The target is a cystatin domain-containing protein from flowering plants (Mesangiospermae), possibly one domain of a longer chain. Its site spans several strands, the adjoining loops and short helical stretches, and faces the second and third helices of an 82-residue minibinder.

Target sequence: MARKSGSLVGGWKPIEDIKDPHVQELGEFAVSEHNKEAKKNLKFDQVVRGDTQVVSGLKYRLVVTAKDGSVKNEYEAIVWEKAWLGFKNLTSFKQL

Starting binder: DEEEEFEGLSEEEKEFIDEQVKELFEDNGIEKKYSPSKVKEVRKKFKRYVAQLIRVLGLKETRKLIRQVKRDFWGGMKKILQ

Modelled complex:
């Protein structure tokens, strides 16, 4: 049995309904937060795939598309959410 | 207006959520310890959270994780309700 408290049970699992409005909202949140931090103006397009992991709350690993000017690129975002607290935090954002 | 976040869920999934709410409340004596408004808040937030887990992970994976989910939720929620 792993030494962990069980907050990382099962690791990353594919998101079954990528079209879920909340999942799309988290992708948009990730792009918005990245824009603020990095002084960019990416235009969120959609979340195309991703995984989630149960920790204290949920971690989402999302692949989003966003426009950089006229060019659409893919980015990987990691967002940590504790929904019962109204807490969201962008922990990683990188172009793929 | 209490929003039910059950849209798109099967009857089995809705029953699962209701069962888990009942167990959470019984295990922690929530209805005896907190005001009706706090009880309503806890029920609403927990139902929404489990429904979201089902949409993201499916019922099968959610069943595997529900004990940990309840522990994390209630541990955090108790701090808010002081």
């Amino acid at each position: 049995m792993a030494r962990k408290s069980g907050s990382l049970v099962g690791g990353w699992k594919p998101i079954e309904d990528i079209k879920d409005p909340h999942v799309q909202e988290l992708g948009e949140f990730a792009v918005s937060e990245h824009n603020k931090e990095a002084k960019k103006n990416l235009k969120f397009d959609q979340v195309v795939r991703g995984d989630t992991q149960v920790v204290s709350g949920l971690k989402y690993r999302l692949v989003v598309t966003a426009k950089d000017g006229s060019v659409k690129n893919e980015y990987e975002a990691i967002v940590w959410e504790k929904a019962w607290l109204g807490f969201k935090n962008l922990t990683s954002f990188k172009q793929l | 207006d209490e929003e039910e976040e059950f849209e798109g869920l099967s009857e089995e999934e809705k029953e699962f959520i209701d069962e888990q709410v009942k167990e959470l409340f019984e295990d922690n004596g929530i209805e005896k310890k907190y005001s009706p408004s706090k009880v309503k808040e806890v029920r609403k937030k927990f139902k929404r959270y489990v429904a979201q887990l089902i949409r993201v992970l499916g019922l099968k994976e959610t069943r595997k994780l529900i004990r940990q989910v309840k522990r994390d939720f209630w541990g955090g929620m108790k701090k808010i309700l002081q």

Every structure and binding verdict here comes from computation, not experiment. Each candidate makes one substitution in the incumbent, the best binder so far, and is compared with it.

Q: What does tryosine's ring do in place of Lys45, on the binder's second helix?

A: The modelled interface deteriorates. Lys45 hydrogen-bonds to the backbone of target Trp84, whereas the tyrosine candidate has no reliable pose, so its contacts cannot explain the loss. Lysine stays.

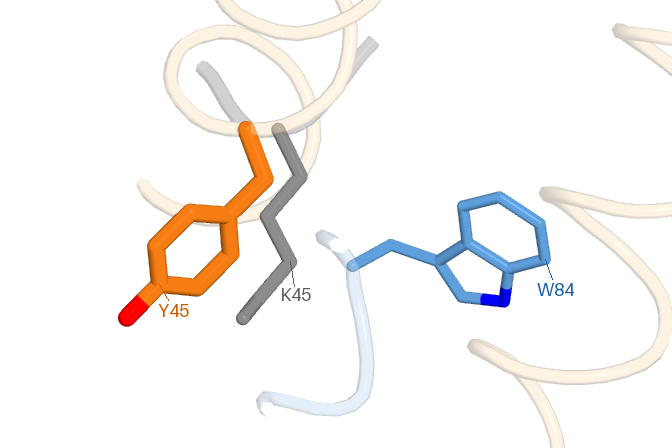
Tyrosine in place of Lys45 near target Trp84, with the old side chain gray, the new one orange and target residues blue. Throughout, dashed lines are the polar contacts of just the one model drawn; the text follows the consensus of the predictions, so the two can differ.

Q: What about leucine in place of Gln52, on the same helix?

A: This is predicted to boost binding greatly, and it becomes the incumbent. Glutamine hydrogen-bonds to target Asp20 and rests against target His22. Leucine keeps only the His22 contact, while binder Arg55 gains a salt bridge to Asp20. A nonpolar side chain may suit the histidine ring and free the aspartate for a charged partner.

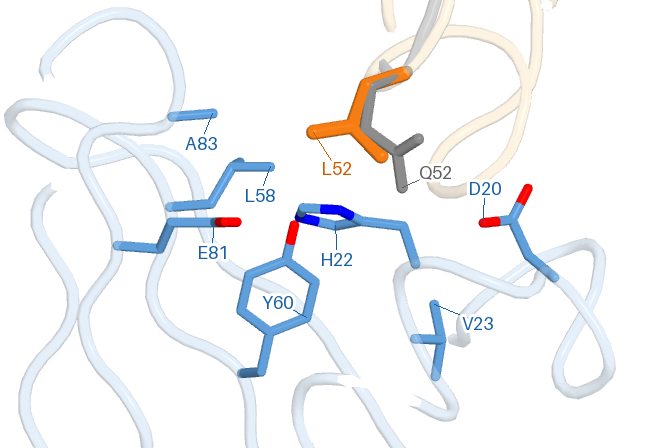
Leucine in place of Gln52, with target Asp20, His22 and Leu58.

Q: How does isoleucine fare in place of Val56, further along that helix?

A: Predicted binding is about the same, so valine remains. Both touch target Ile15 and make a backbone-to-backbone hydrogen bond with target Glu16. The larger isoleucine also reaches target Asp20 and Thr52, to no evident benefit.

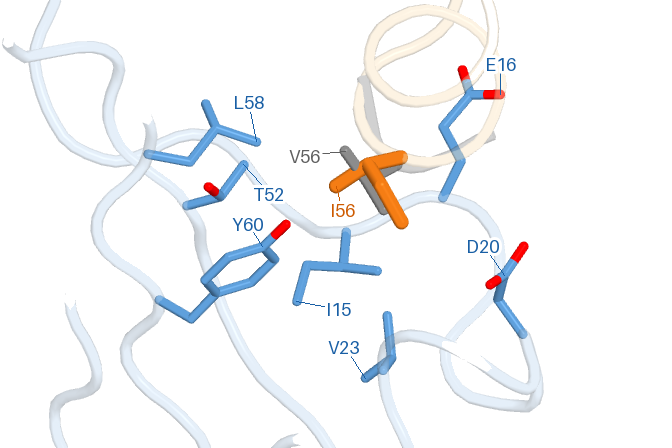
Isoleucine in place of Val56, with target Ile15, Glu16, Asp20 and Thr52.

Q: What follows from glutamate in place of Tyr49, on the second helix?

A: The modelled interface deteriorates sharply, and tyrosine is kept. Its ring lies against target Ala83 and Trp84, a largely nonpolar patch that probably suits a carboxylate poorly. The glutamate candidate yields no dependable pose.

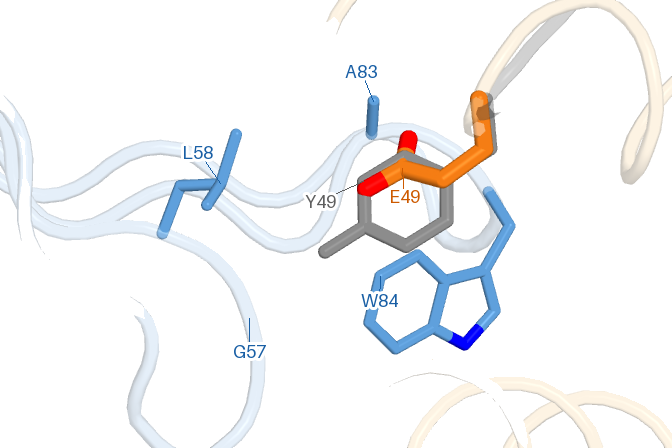
Glutamate in place of Tyr49, with target Ala83 and Trp84.

Q: And lysine in place of Tyr49?

A: This is predicted to diminish binding greatly, so tyrosine stays. Again the pose is uncertain. Since both charges fare badly, the likely problem is losing the ring against target Ala83 and Trp84, or bringing any charge there.

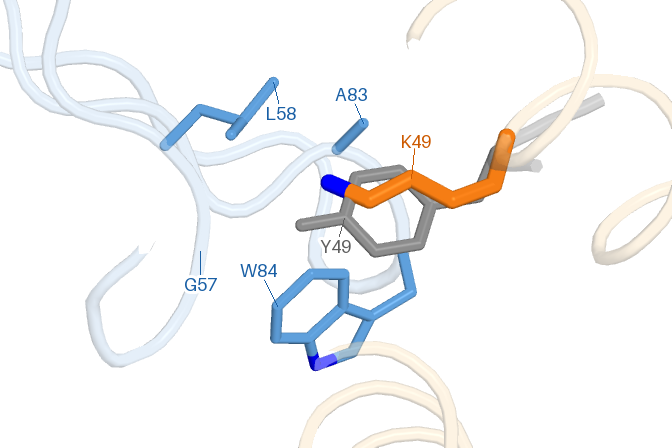
Lysine in place of Tyr49, with target Ala83 and Trp84.

Q: What happens with threonine in place of Gly76, on the third helix?

A: The modelled interface improves, and this candidate takes over. Glycine only grazes target Trp84, whereas threonine hydrogen-bonds to it. A small polar side chain seems to make use of space that glycine leaves empty.

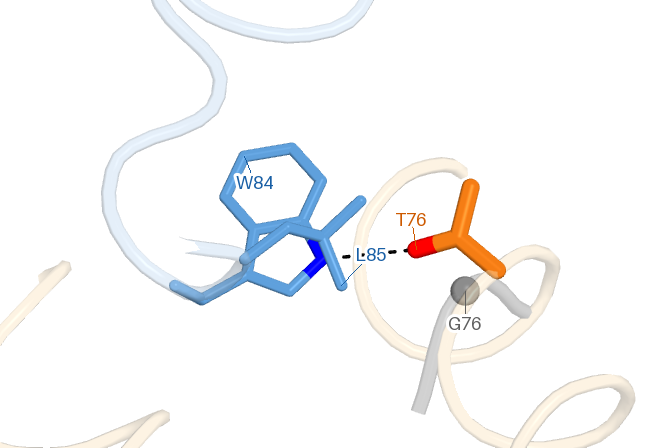
Threonine in place of Gly76, with target Trp84 and Leu85.

Q: Suppose arginine goes in place of the new Thr76?

A: Predicted binding drops steeply, and threonine is retained. Arginine trades the hydrogen bond to target Trp84 for one to target Ser56 and brings its positive charge near target Lys82. Binder Tyr49 also loses touch with target Ala83. Repulsion and excess length are both plausible causes.

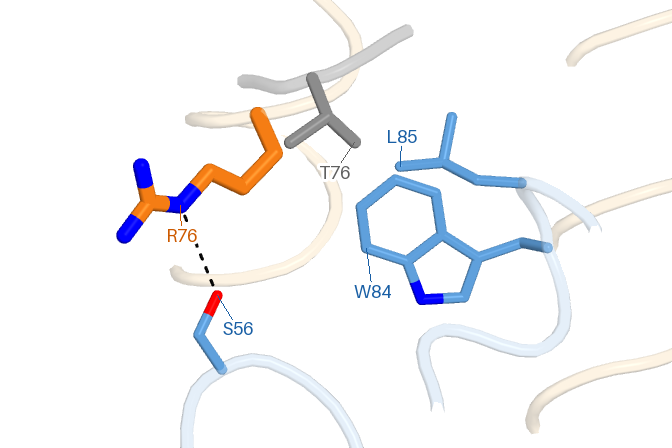
Arginine in place of Thr76, with target Ser56 and Trp84.

Q: What does tyrosine do in place of Leu57, on the second helix?

A: It is predicted to diminish binding markedly, so leucine remains. Leucine nestles against target Lys13 and Thr52. Tyrosine keeps those partners, reaches target Val54 and hydrogen-bonds to the backbone of target Gly11, while binder Leu52 gains target Leu58. These additions do not explain the loss, though the ring may be too bulky.

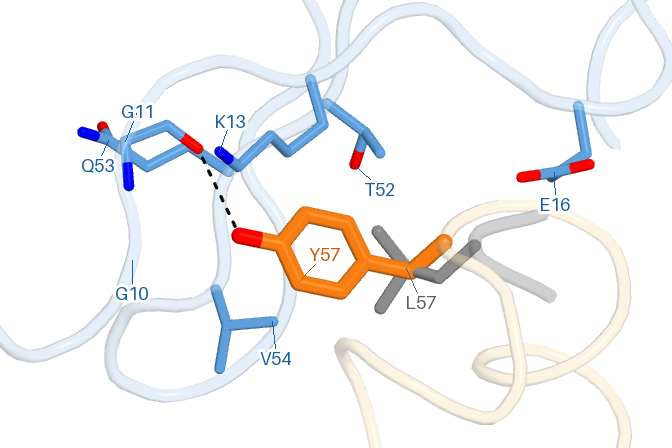
Tyrosine in place of Leu57, with target Gly11, Lys13, Thr52 and Val54.

Q: How does the binder respond to alanine in place of Val69, on the third helix?

A: Its modelled interface deteriorates severely, and valine stays. Valine merely brushes target Val54, but with alanine the pose shifts and this position meets target Leu8. Binder Tyr49, Asp72 and Phe73 lose their respective contacts with target Ala83, Ser56 and Trp84, while binder Leu52 gains target Leu58 and binder Ile80 gains Trp84. Valine may help hold the helices in position.

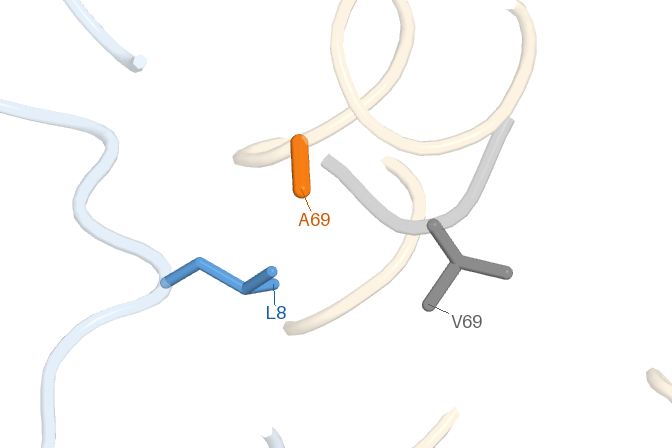
Alanine in place of Val69 near target Leu8, with the old binder laid onto the new pose.

Q: What about alanine in place of Leu65, a turn earlier?

A: The substitution is predicted to boost binding and is carried forward. Both side chains touch target Val54, so the contacts leave the gain unexplained. Perhaps the smaller one lets the helix settle more comfortably.

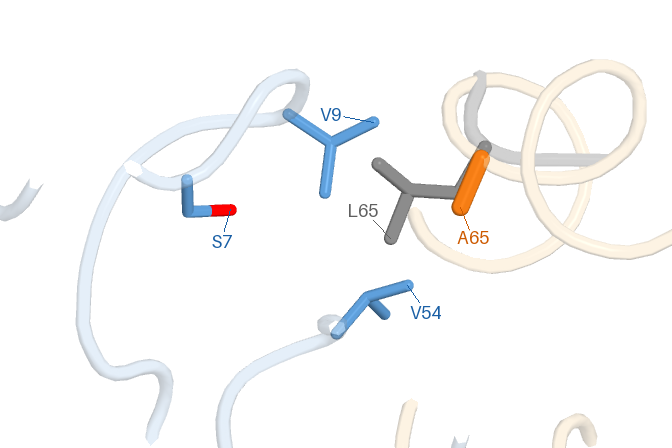
Alanine in place of Leu65, with target Val9 and Val54.

Q: What comes of aspartate in place of Leu57?

A: The modelled interface deteriorates, leaving the incumbent unchanged. Aspartate still touches target Lys13, forms a salt bridge with it, and hydrogen-bonds to target Thr52. These bonds apparently fail to repay the loss of leucine's nonpolar surface and the cost of stripping water from a charge.

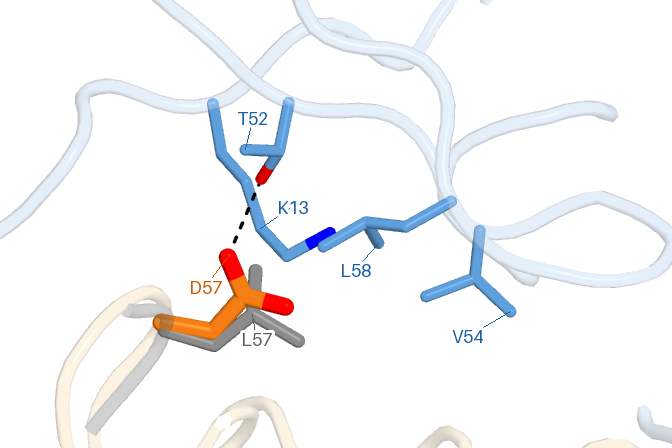
Aspartate in place of Leu57, with target Lys13 and Thr52.

Q: How does tyrosine perform in place of Gln68, on the third helix?

A: Predicted binding hardly moves, and glutamine is kept. Both hydrogen-bond to the backbone of target Val55, and the ring also lies against target Leu8, Val54 and Val55. Binder Arg55 adds close contact with target Asp20, and binder Asp72 gains a hydrogen bond to target Ser56 and contact with target Trp84. Binder Lys45 loses its bond to Trp84, so the changes may cancel.

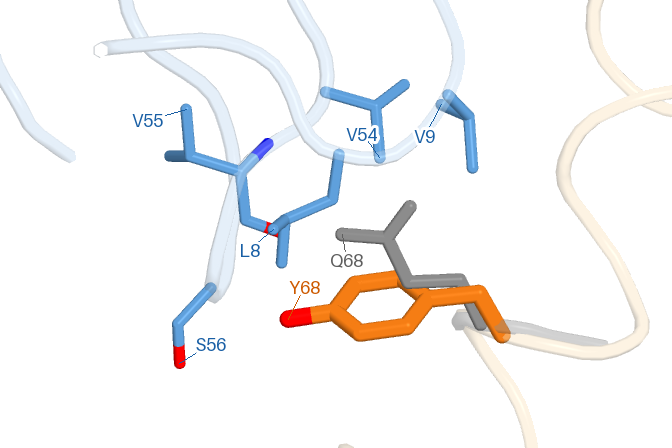
Tyrosine in place of Gln68, with target Leu8, Val54 and Val55.

Q: What is the effect of arginine in place of Leu52?

A: It is predicted to diminish binding greatly, so leucine stays. Arginine retains the contact with target His22, hydrogen-bonds to it, touches target Ala83 and forms a salt bridge with target Glu81. Binder Val56 also gains target Tyr60. The contacts alone do not account for the decline, but with both glutamine and arginine trailing leucine, this spot seems to prefer a nonpolar occupant.

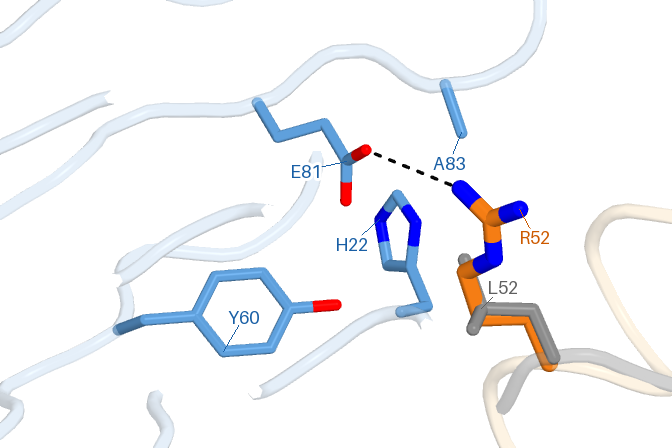
Arginine in place of Leu52, with target His22, Glu81 and Ala83.

Q: What about arginine in place of Glu61, on the third helix?

A: The modelled interface holds roughly steady, and glutamate remains. Both touch target Lys13, and arginine adds a hydrogen bond to the backbone of target Pro14. Binder Arg55 adds close contact with target Asp20, binder Leu57 swaps target Thr52 for Val54, and binder Lys45 loses its bond to target Trp84. The sign of the charge here seems to matter little.

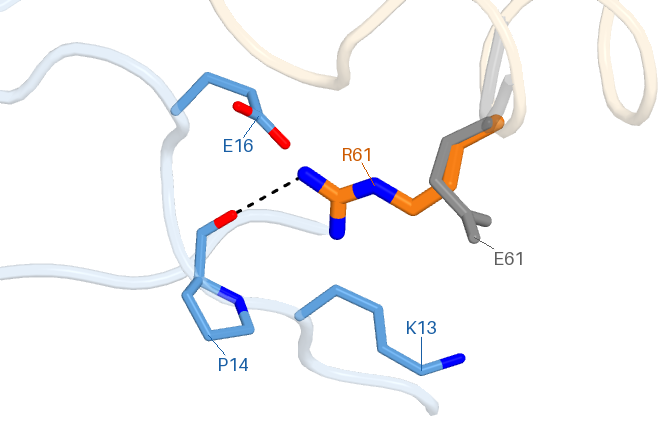
Arginine in place of Glu61, with target Lys13 and Pro14.

Q: What results from tyrosine in place of Phe73, on the third helix?

A: Predicted binding is essentially level, so phenylalanine is retained. Either ring sits against target Trp84, and the added hydroxyl finds no partner on the target. Binder Lys45 again loses its backbone bond, with no net penalty.

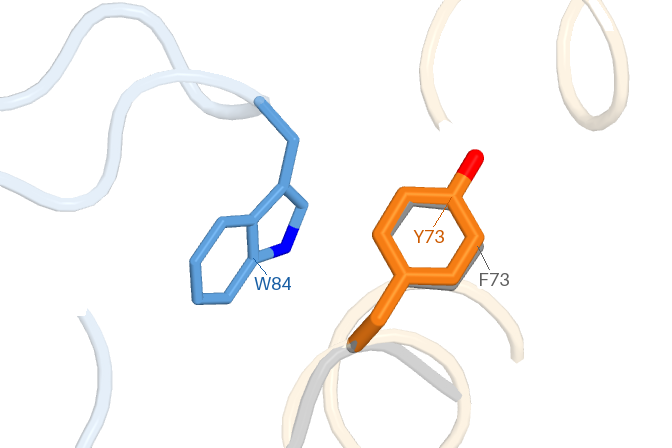
Tyrosine in place of Phe73, with target Trp84.

Q: How does tryptophan fare in place of Leu57?

A: The modelled interface deteriorates badly, and leucine stays. Tryptophan touches target Lys13, Val54 and Leu58 and hydrogen-bonds to target Thr52. However, binder Ala65 loses contact with Val54, and binder Gln68 loses its bond to the backbone of target Val55. Taken with tyrosine and aspartate, this suggests a space suited to a medium-sized nonpolar group.

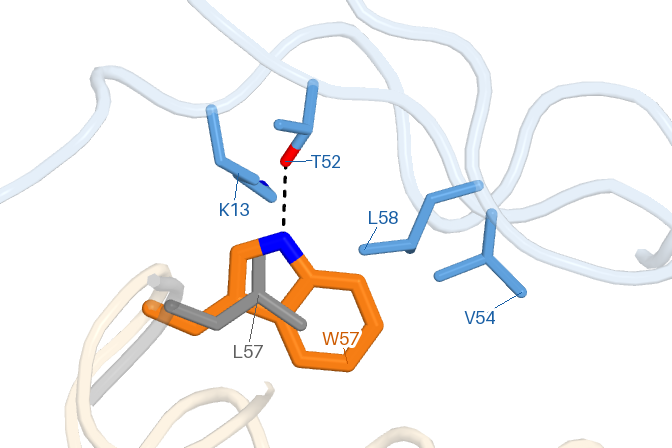
Tryptophan in place of Leu57, with target Lys13, Thr52, Val54 and Leu58.

The best design has leucine in place of Gln52, alanine in place of Leu65 and threonine in place of Gly76. Its interface is confidently modelled, and it is predicted to bind far better than the starting binder.

Final binder: DEEEEFEGLSEEEKEFIDEQVKELFEDNGIEKKYSPSKVKEVRKKFKRYVALLIRVLGLKETRKAIRQVKRDFWGTMKKILQ

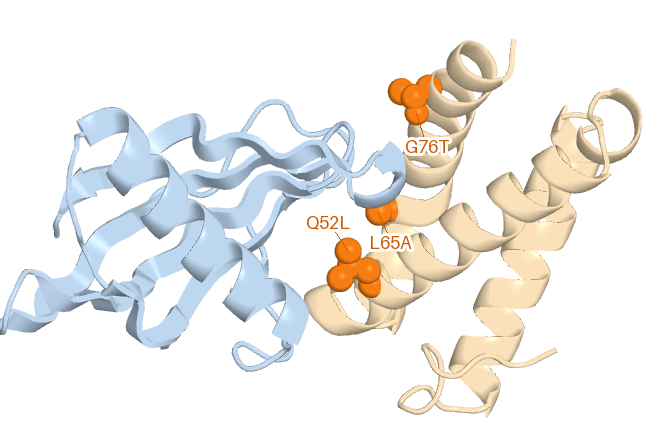
The whole final complex, with the target pale blue, the binder pale orange and side chains that differ from the start as orange spheres.

Around target Trp84, the predictions favor binder Tyr49, an aromatic ring at 73, the small hydrogen-bonding Thr76, and lysine over tyrosine at 45. Against target His22 they favor binder Leu52, with binder Arg55 paired to target Asp20. Along the target's strands they favor valine or isoleucine at binder position 56, leucine at 57, alanine at 65 and valine at 69. Binder positions 61 and 68 tolerate the alternatives tried.

The predictions argue against charged replacements at binder positions 49, 52, 57 and 76, large rings at 57, and shrinking Val69. In these models, extra hydrogen bonds and salt bridges do not make up for a side chain whose size or polarity is ill suited to its patch of the target.